Side-chain substitutions in a minibinder against a TRIM39-like protein

The target is the E3 ubiquitin-protein ligase TRIM39-like from Elasmobranchii.

Target sequence: PASLTLDPQTAHPRLMLSDNDTQVRRGDWRKVPDLPERFSFLLSVLASQGFTSGRHYWEIDVSSNTAWDVGAAKSSVTRKAIPENGVWAVGLWDKEYSAFTNPRTSLSLAANPRRLGIYLDYEEGQISFYNAVTMDHIYTFTDTFTETIHPYFSTECKTNPLKLVTIQL

Starting binder: MEDEEDEDDKERKEKVKKLEKVFKEAEEKGEDAIKVLLKFLEENEEYISYLAFFLRKNPKLSSSQRSSINKFIIHWLKKRR

In silico complex, binder last:
Amino acid sequence: PASLTLDPQTAHPRLMLSDNDTQVRRGDWRKVPDLPERFSFLLSVLASQGFTSGRHYWEIDVSSNTAWDVGAAKSSVTRKAIPENGVWAVGLWDKEYSAFTNPRTSLSLAANPRRLGIYLDYEEGQISFYNAVTMDHIYTFTDTFTETIHPYFSTECKTNPLKLVTIQL
Amino acid sequence: MEDEEDEDDKERKEKVKKLEKVFKEAEEKGEDAIKVLLKFLEENEEYISYLAFFLRKNPKLSSSQRSSINKFIIHWLKKRR
């Protein structure tokens, strides 16, 4: 598994990327170009890497972050509004966990995760979420994938970034 | 020193609570609550960035209501250019 990096050209102007584009938190509004690929409303960013086949796994450290969604998004996801589809994520907001469905699906987790594992099986049409420390299953989306799928990250937390985890084999 | 997460969390809760009050009062008056809410946002732009949180806290909005919110966001972002 290759290490992921965050794509600064997709990052909302309020997102601050750090540590060689592997961490993200909310910052002040930045003066950045208004690119078609840049999220302009949701405080979101995509990984530079995208997948068109196969099975992929990545982890994100969410320790102490109080406001986040993480998962995957299709390459054509709207950047300028709230997506109605094409985002497959779970998140924590206002101390409540939910899956990014329409409407959101409330989730009850046995333990507050410090690290999430996200598994994509492109051919089977599955994106699954696990507590990476306990290996508890959290949620699985089933869909049909026809576009490039990118890891997706969103946070409103200023003090505790989301951190991509280097997976050692 | 004060935890910035606590201050941000407090501000977010206050802003969302105001949006919910505007929406609920319109419903109680029999008005189109989304139209009333969007007019409030036109006059109070600091609340617009909290629409995503409002939607998370109010999951029973119809597809038509959600579409109206997204059209508003698109229009507002074009004005900011």
């Amino acid at each position: 598994p290759a290490s992921l990096t965050l794509d600064p050209q997709t990052a909302h102007p309020r997102l601050m990327l750090s540590d060689n584009d592997t961490q993200v938190r909310r910052g002040d509004w930045r003066k950045v170009p208004d690119l078609p690929e840049r999220f302009s409303f949701l405080l979101s960013v995509l990984a530079s890497q995208g997948f068109t086949s196969g099975r992929h796994y990545w982890e994100i450290d969410v320790s102490s972050n109080t406001a986040w969604d993480v998962g995957a998004a299709k390459s054509s996801v709207t950047r300028k509004a709230i997506p109605e589809n094409g985002v497959w994520a779970v998140g924590l907001w206002d101390k409540e966990y939910s899956a990014f469905t329409n409407p959101r699906t409330s989730l009850s987790l046995a333990a507050n995760p410090r690290r999430l594992g996200i598994y994509l099986d492109y051919e089977e049409g599955q994106i699954s979420f696990y507590n990476a420390v306990t290996m508890d299953h959290i949620y699985t989306f089933t869909d049909t994938f026809t576009e490039t799928i990118h890891p997706y990250f969103s946070t409103e937390c200023k003090t505790n970034p989301l951190k991509l985890v280097t997976i050692q084999l | 020193m004060e935890d910035e997460e606590d201050e941000d969390d407090k501000e977010r809760k206050e802003k969302v609570k105001k949006l919910e009050k505007v929406f609920k009062e319109a419903e109680e008056k029999g008005e189109d609550a989304i139209k009333v809410l969007l007019k409030f946002l036109e006059e109070n732009e600091e609340y617009i960035s909290y629409l995503a949180f409002f939607l998370r806290k109010n999951p029973k909005l119809s597809s038509s209501q959600r579409s109206s919110i997204n059209k508003f966001i698109i229009h507002w972002l074009k004005k900011r250019r």

All structures and effects on binding described here are computed predictions, not measurements.

The starting binder is the first template, the best design so far. Round 1 combines F53Y, R56Q and I74T. Binder Phe53 rests on target Trp93 and Glu156, Arg56 pairs with target Asp69 and lies against Trp93 and Arg104, and Ile74 contacts target Ala81. The result is a predicted loss. The binder shifts: Tyr53 hydrogen-bonds to the target's Asp94 backbone, Gln56 lacks the salt bridge, and Thr74 loses contact. No single substitution can be blamed.

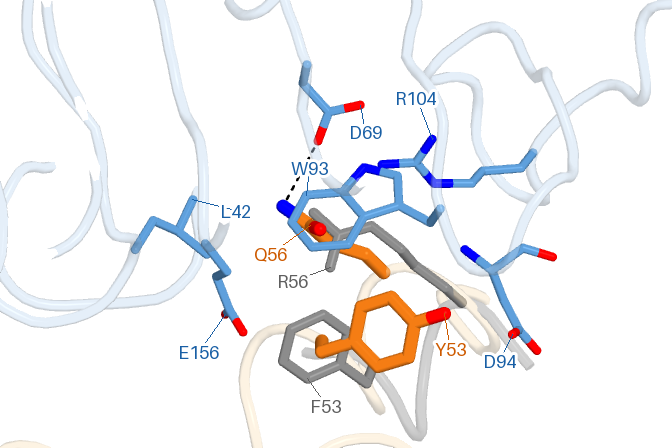
R56Q and F53Y near target Asp69, Trp93, Asp94, Arg104 and Glu156, with old side chains gray, new ones orange and target residues blue. Here and below, any dashes link polar atoms that lie close in one sampled model; some don't hold up in repeat predictions, and the text doesn't count them.

Round 2 pairs F23L, away from the interface, with F53Y, at the ring lying on target Trp93 and Glu156. Predicted binding is essentially unchanged, so the template stays. Tyr53 keeps Trp93 and trades Glu156 for a hydrogen bond to target Asp94, apparently an even exchange.

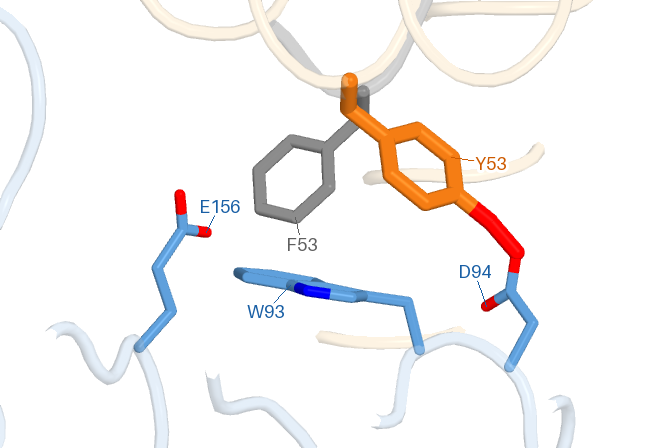
F53Y beside target Trp93, Asp94 and Glu156.

Round 3 brings L51F, K57M and S67E. Binder Leu51 and Ser67 graze target Phe41 and Glu84 respectively, while Lys57 forms a salt bridge with target Asp94. The set is predicted to weaken binding and is dropped. With no reliable placement of the binder, the cause remains open.

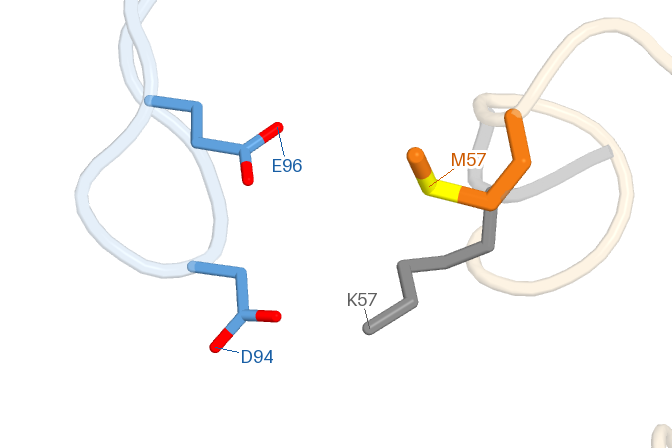
K57M, laid onto the template's pose, near target Asp94 and Glu96.

Round 4 makes E4G, E5L and R56K. Binder Glu4 pairs with target Lys158, Glu5 brushes target Thr66, Cys157 and Thr159, and Arg56 pairs with target Asp69. Predicted binding holds about level, and the template stands. Both salt bridges disappear, suggesting neither is essential, while Lys56 still lies against target Trp93 and Arg104.

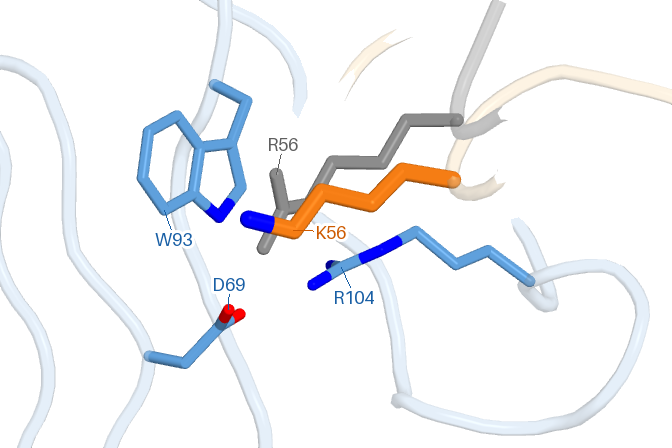
R56K among target Asp69, Trp93 and Arg104.

Round 5 applies E5R to the lightly engaged binder Glu5, and F53V to the ring on target Trp93 and Glu156. There is no clear predicted change, and neither is kept. Val53 still reaches Trp93, so a smaller nonpolar group may suffice there.

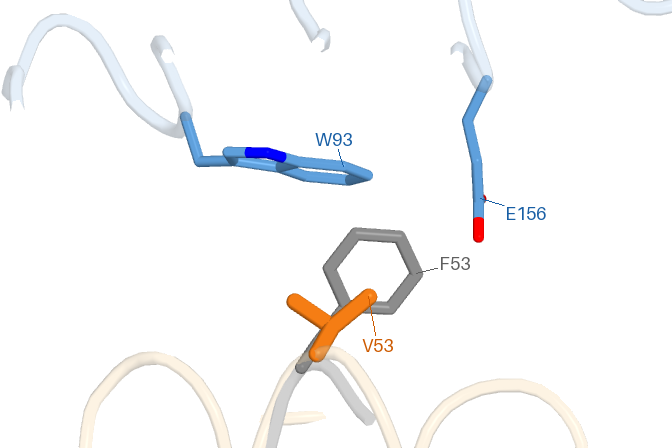
F53V beside target Trp93 and Glu156.

Round 6 joins E5T, R66H and I73S. Besides the peripheral Glu5, these replace binder Arg66, hydrogen-bonded to target Asn102, and Ile73, nestled against target Phe41 and Ile82. A large predicted loss rules the set out. No dependable pose emerges. Putting a small polar serine against hydrophobic residues is a plausible cause, though it is not isolated.

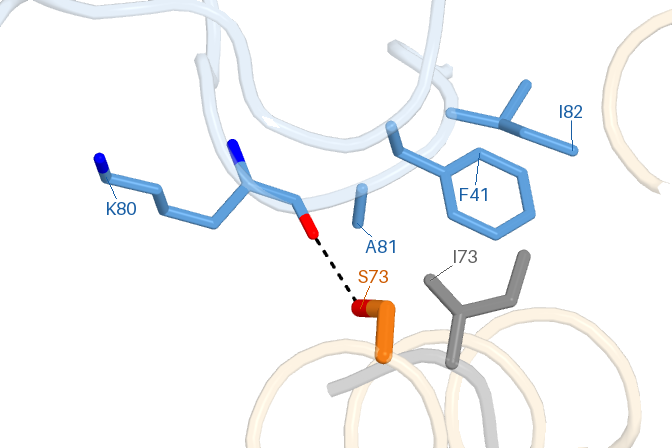
I73S near target Phe41, Lys80, Ala81 and Ile82.

In round 7, R81K alters the binder's terminal residue, which pairs with target Asp34. Predicted binding is about the same, leaving the template in place. Lys81 makes no lasting contact, while binder Arg12 picks up target Asp94. The terminal salt bridge seems dispensable.

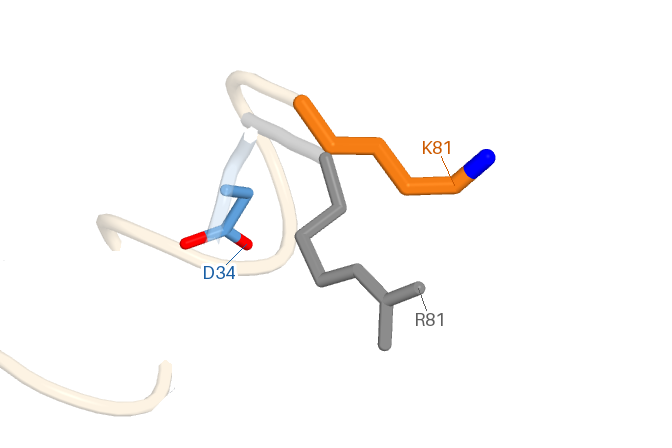
R81K near target Asp34.

Round 8 combines E5L at the interface's edge with R56Q and K57H, replacing the binder's partners for target Asp69 and Asp94. Predicted binding hardly moves, and the template is retained. Leu5 meets target Lys95, Gln56 hydrogen-bonds to target Arg104, and His57 only skims Asp94. Binder Arg12 pairs with Asp94 instead, which may compensate.

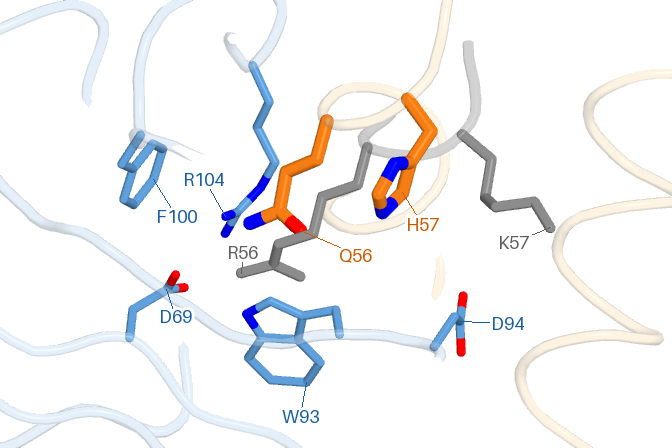
R56Q and K57H near target Asp69, Trp93, Asp94 and Arg104.

Round 9 makes I48V and I74E. Binder Ile48 grazes target Phe41, and Ile74 sits against target Ala81. The pair is predicted to improve binding and enters the template. Val48 still grazes Phe41, and Glu74 lies loosely by target Lys80 and Ala81. An acid near that lysine could be favorable, but no salt bridge appears, and the contacts do not explain the gain.

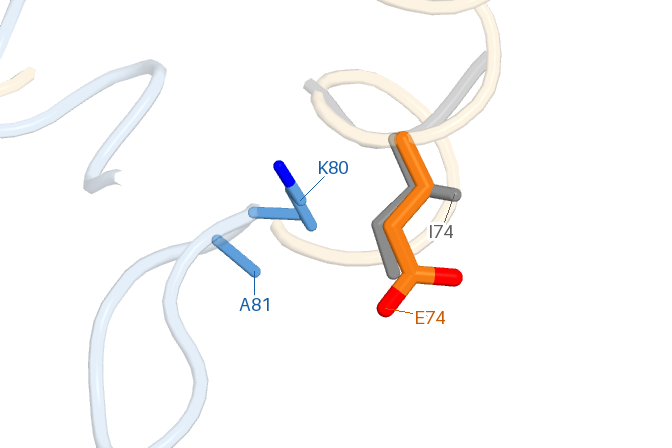
I74E beside target Lys80 and Ala81.

Round 10 tries V48T and S67Y, at binder residues lightly touching target Phe41 and Glu84 respectively. Predicted binding is reduced, so both are discarded. Neither new side chain holds a contact. Threonine's hydroxyl may suit the phenyl ring less than valine's methyl does, although Tyr67 could equally be responsible.

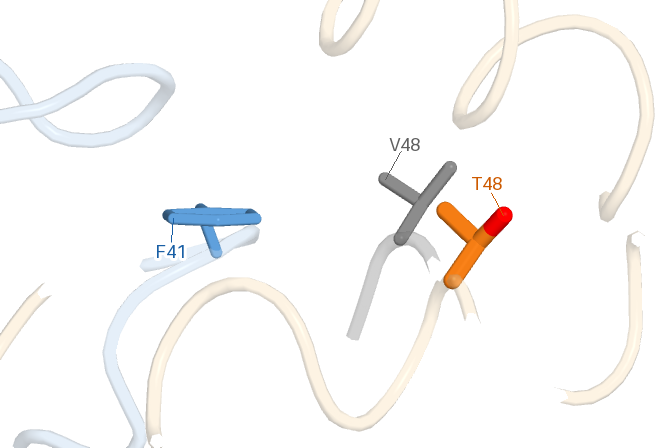
V48T beside target Phe41.

Round 11 introduces E5A and K60I, at binder positions with no stable target contact in this template. They are predicted to impair binding and are not kept. Ala5 stays clear of the target and Ile60 just reaches target Asn102, which does little to explain the loss.

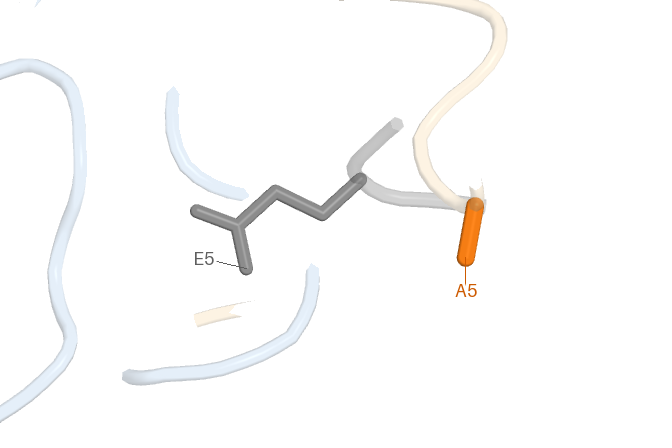
E5A, with the old binder laid onto the new pose and no target residue close enough to draw.

Round 12 tests N70M alone. Binder Asn70 fits against target Ala81 and Ile82 and hydrogen-bonds to the Ile82 backbone. Predicted binding is sharply reduced, and the template stays. The variant has no trustworthy pose. Methionine is longer and lacks the amide, so this site probably needs a compact hydrogen-bonding group.

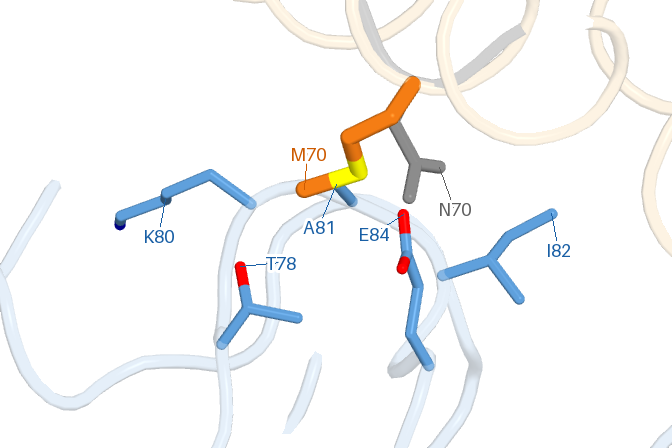
N70M, laid onto the template's pose, near target Lys80, Ala81, Ile82 and Glu84.

Round 13 combines V48I, N70Y and L77D. Binder Val48 brushes target Phe41, Asn70 bonds to the target's Ile82 backbone, and Leu77 lies against target Ser40 and Lys80. The predicted loss is large, and all are rejected. Tyr70 retains the backbone bond, but the binder shifts, Ile48 loses contact, and Asp77 only skims target Trp29 and Ser40. Binder Ile73 also leaves target Ile82. Bulk at 70 or charge at 77 may disrupt the fit.

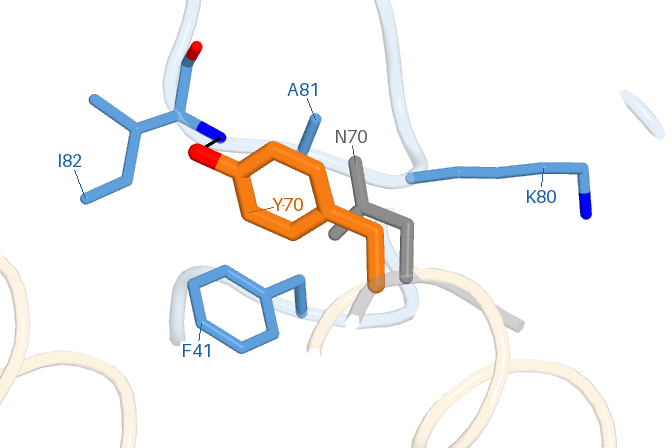
N70Y near target Phe41, Lys80, Ala81 and Ile82, with the old binder laid onto the new pose.

Round 14 makes K18E and D32N, both at binder positions off the interface. Predicted binding is effectively unchanged, as is the template. Neither new residue engages the target, which probably explains the indifference, though some contacts elsewhere rearrange.

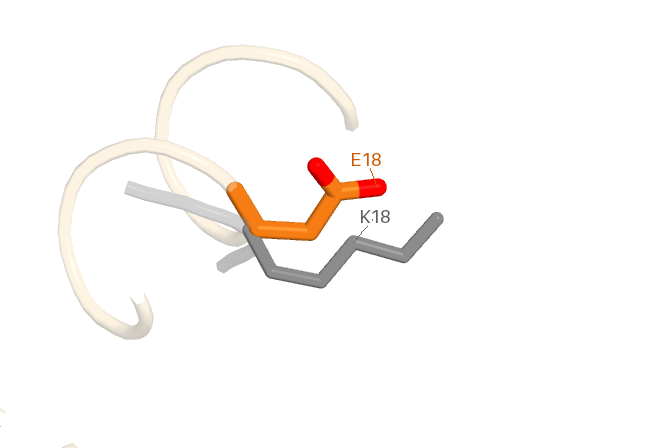
K18E, with no target residue close enough to draw.

Round 15 applies S49R to a binder serine with no steady partner. This is predicted to strengthen binding, and the variant becomes the template. Arg49 forms a salt bridge with target Glu156, and the binder's N-terminal end gains contacts with target Cys157, Lys158 and Thr159. These gains apparently outweigh repulsion from nearby target Arg14 and Arg26.

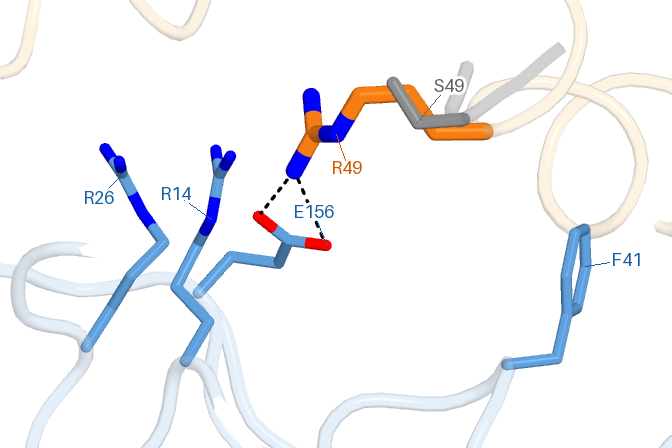
S49R among target Arg14, Arg26, Phe41 and Glu156.

Round 16 brings D3S, D9E and L55M. Binder Asp3 is free of the target, Asp9 sits near the like-charged target Asp94, and Leu55 contacts target Ile82. A predicted gain carries all three into the template. Ser3 stays free and Met55 loosens from Ile82, while Glu9 rests against Asp94 and pairs with target Lys95. Glutamate's extra reach may be the reason, though it is not tested alone.

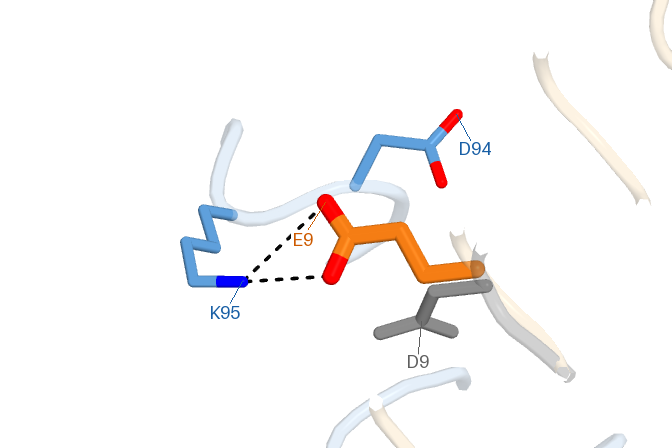
D9E beside target Asp94 and Lys95.

Round 17 makes D8E, K13R and F23Y. Binder Asp8 pairs with target Arg26, Lys13 lies against target Asp94, and Phe23 is off the interface. Predicted binding is reduced, so the template stands. Glu8 keeps the salt bridge, but Arg13 only grazes Asp94, and binder Glu9 no longer rests on it. A looser fit there may be the cost.

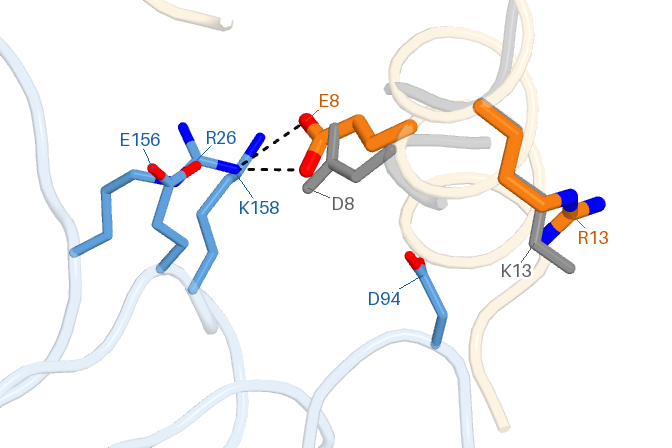
D8E and K13R near target Arg26, Asp94, Glu156 and Lys158.

The best design is the round 16 template, carrying D3S, D9E, I48V, S49R, L55M and I74E. Its modelled interface is confident, and its predicted binding is greatly improved over the start.

Final binder: MESEEDEDEKERKEKVKKLEKVFKEAEEKGEDAIKVLLKFLEENEEYVRYLAFFMRKNPKLSSSQRSSINKFIEHWLKKRR

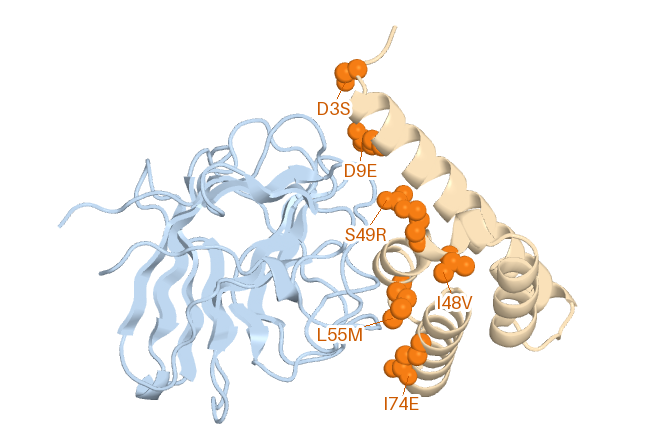
The final complex, with the target pale blue, the binder pale orange and side chains that differ from the start as orange spheres.

The predictions favor a binder whose fourth helix fits closely against the target's loops. Asn70 is the best-supported requirement, a compact polar residue bonding to the target's Ile82 backbone and Glu84. Nonpolar Ile73 covers target Phe41 and Ile82, and Leu77 lies along target Ser40 and Lys80, although neither is tested alone. From the third helix, Val48 and Ala52 add small nonpolar contacts with the same Phe41 and Ile82 patch.

Around that center, the predictions favor arginine at binder position 49, reaching target Glu156. They also favor the designs with Glu74 and with Glu9, the latter pairing with target Lys95. On the first helix, Asp8 meets target Arg26, while Arg12 and Lys13 meet target Asp94. Binder positions 53 and 56, beside target Trp93, accept several side chains, and the salt bridges from positions 4, 56, 57 and 81 appear expendable. The changes to avoid are long or bulky residues at 70 and, less certainly, small polar or charged ones at 73 and 77.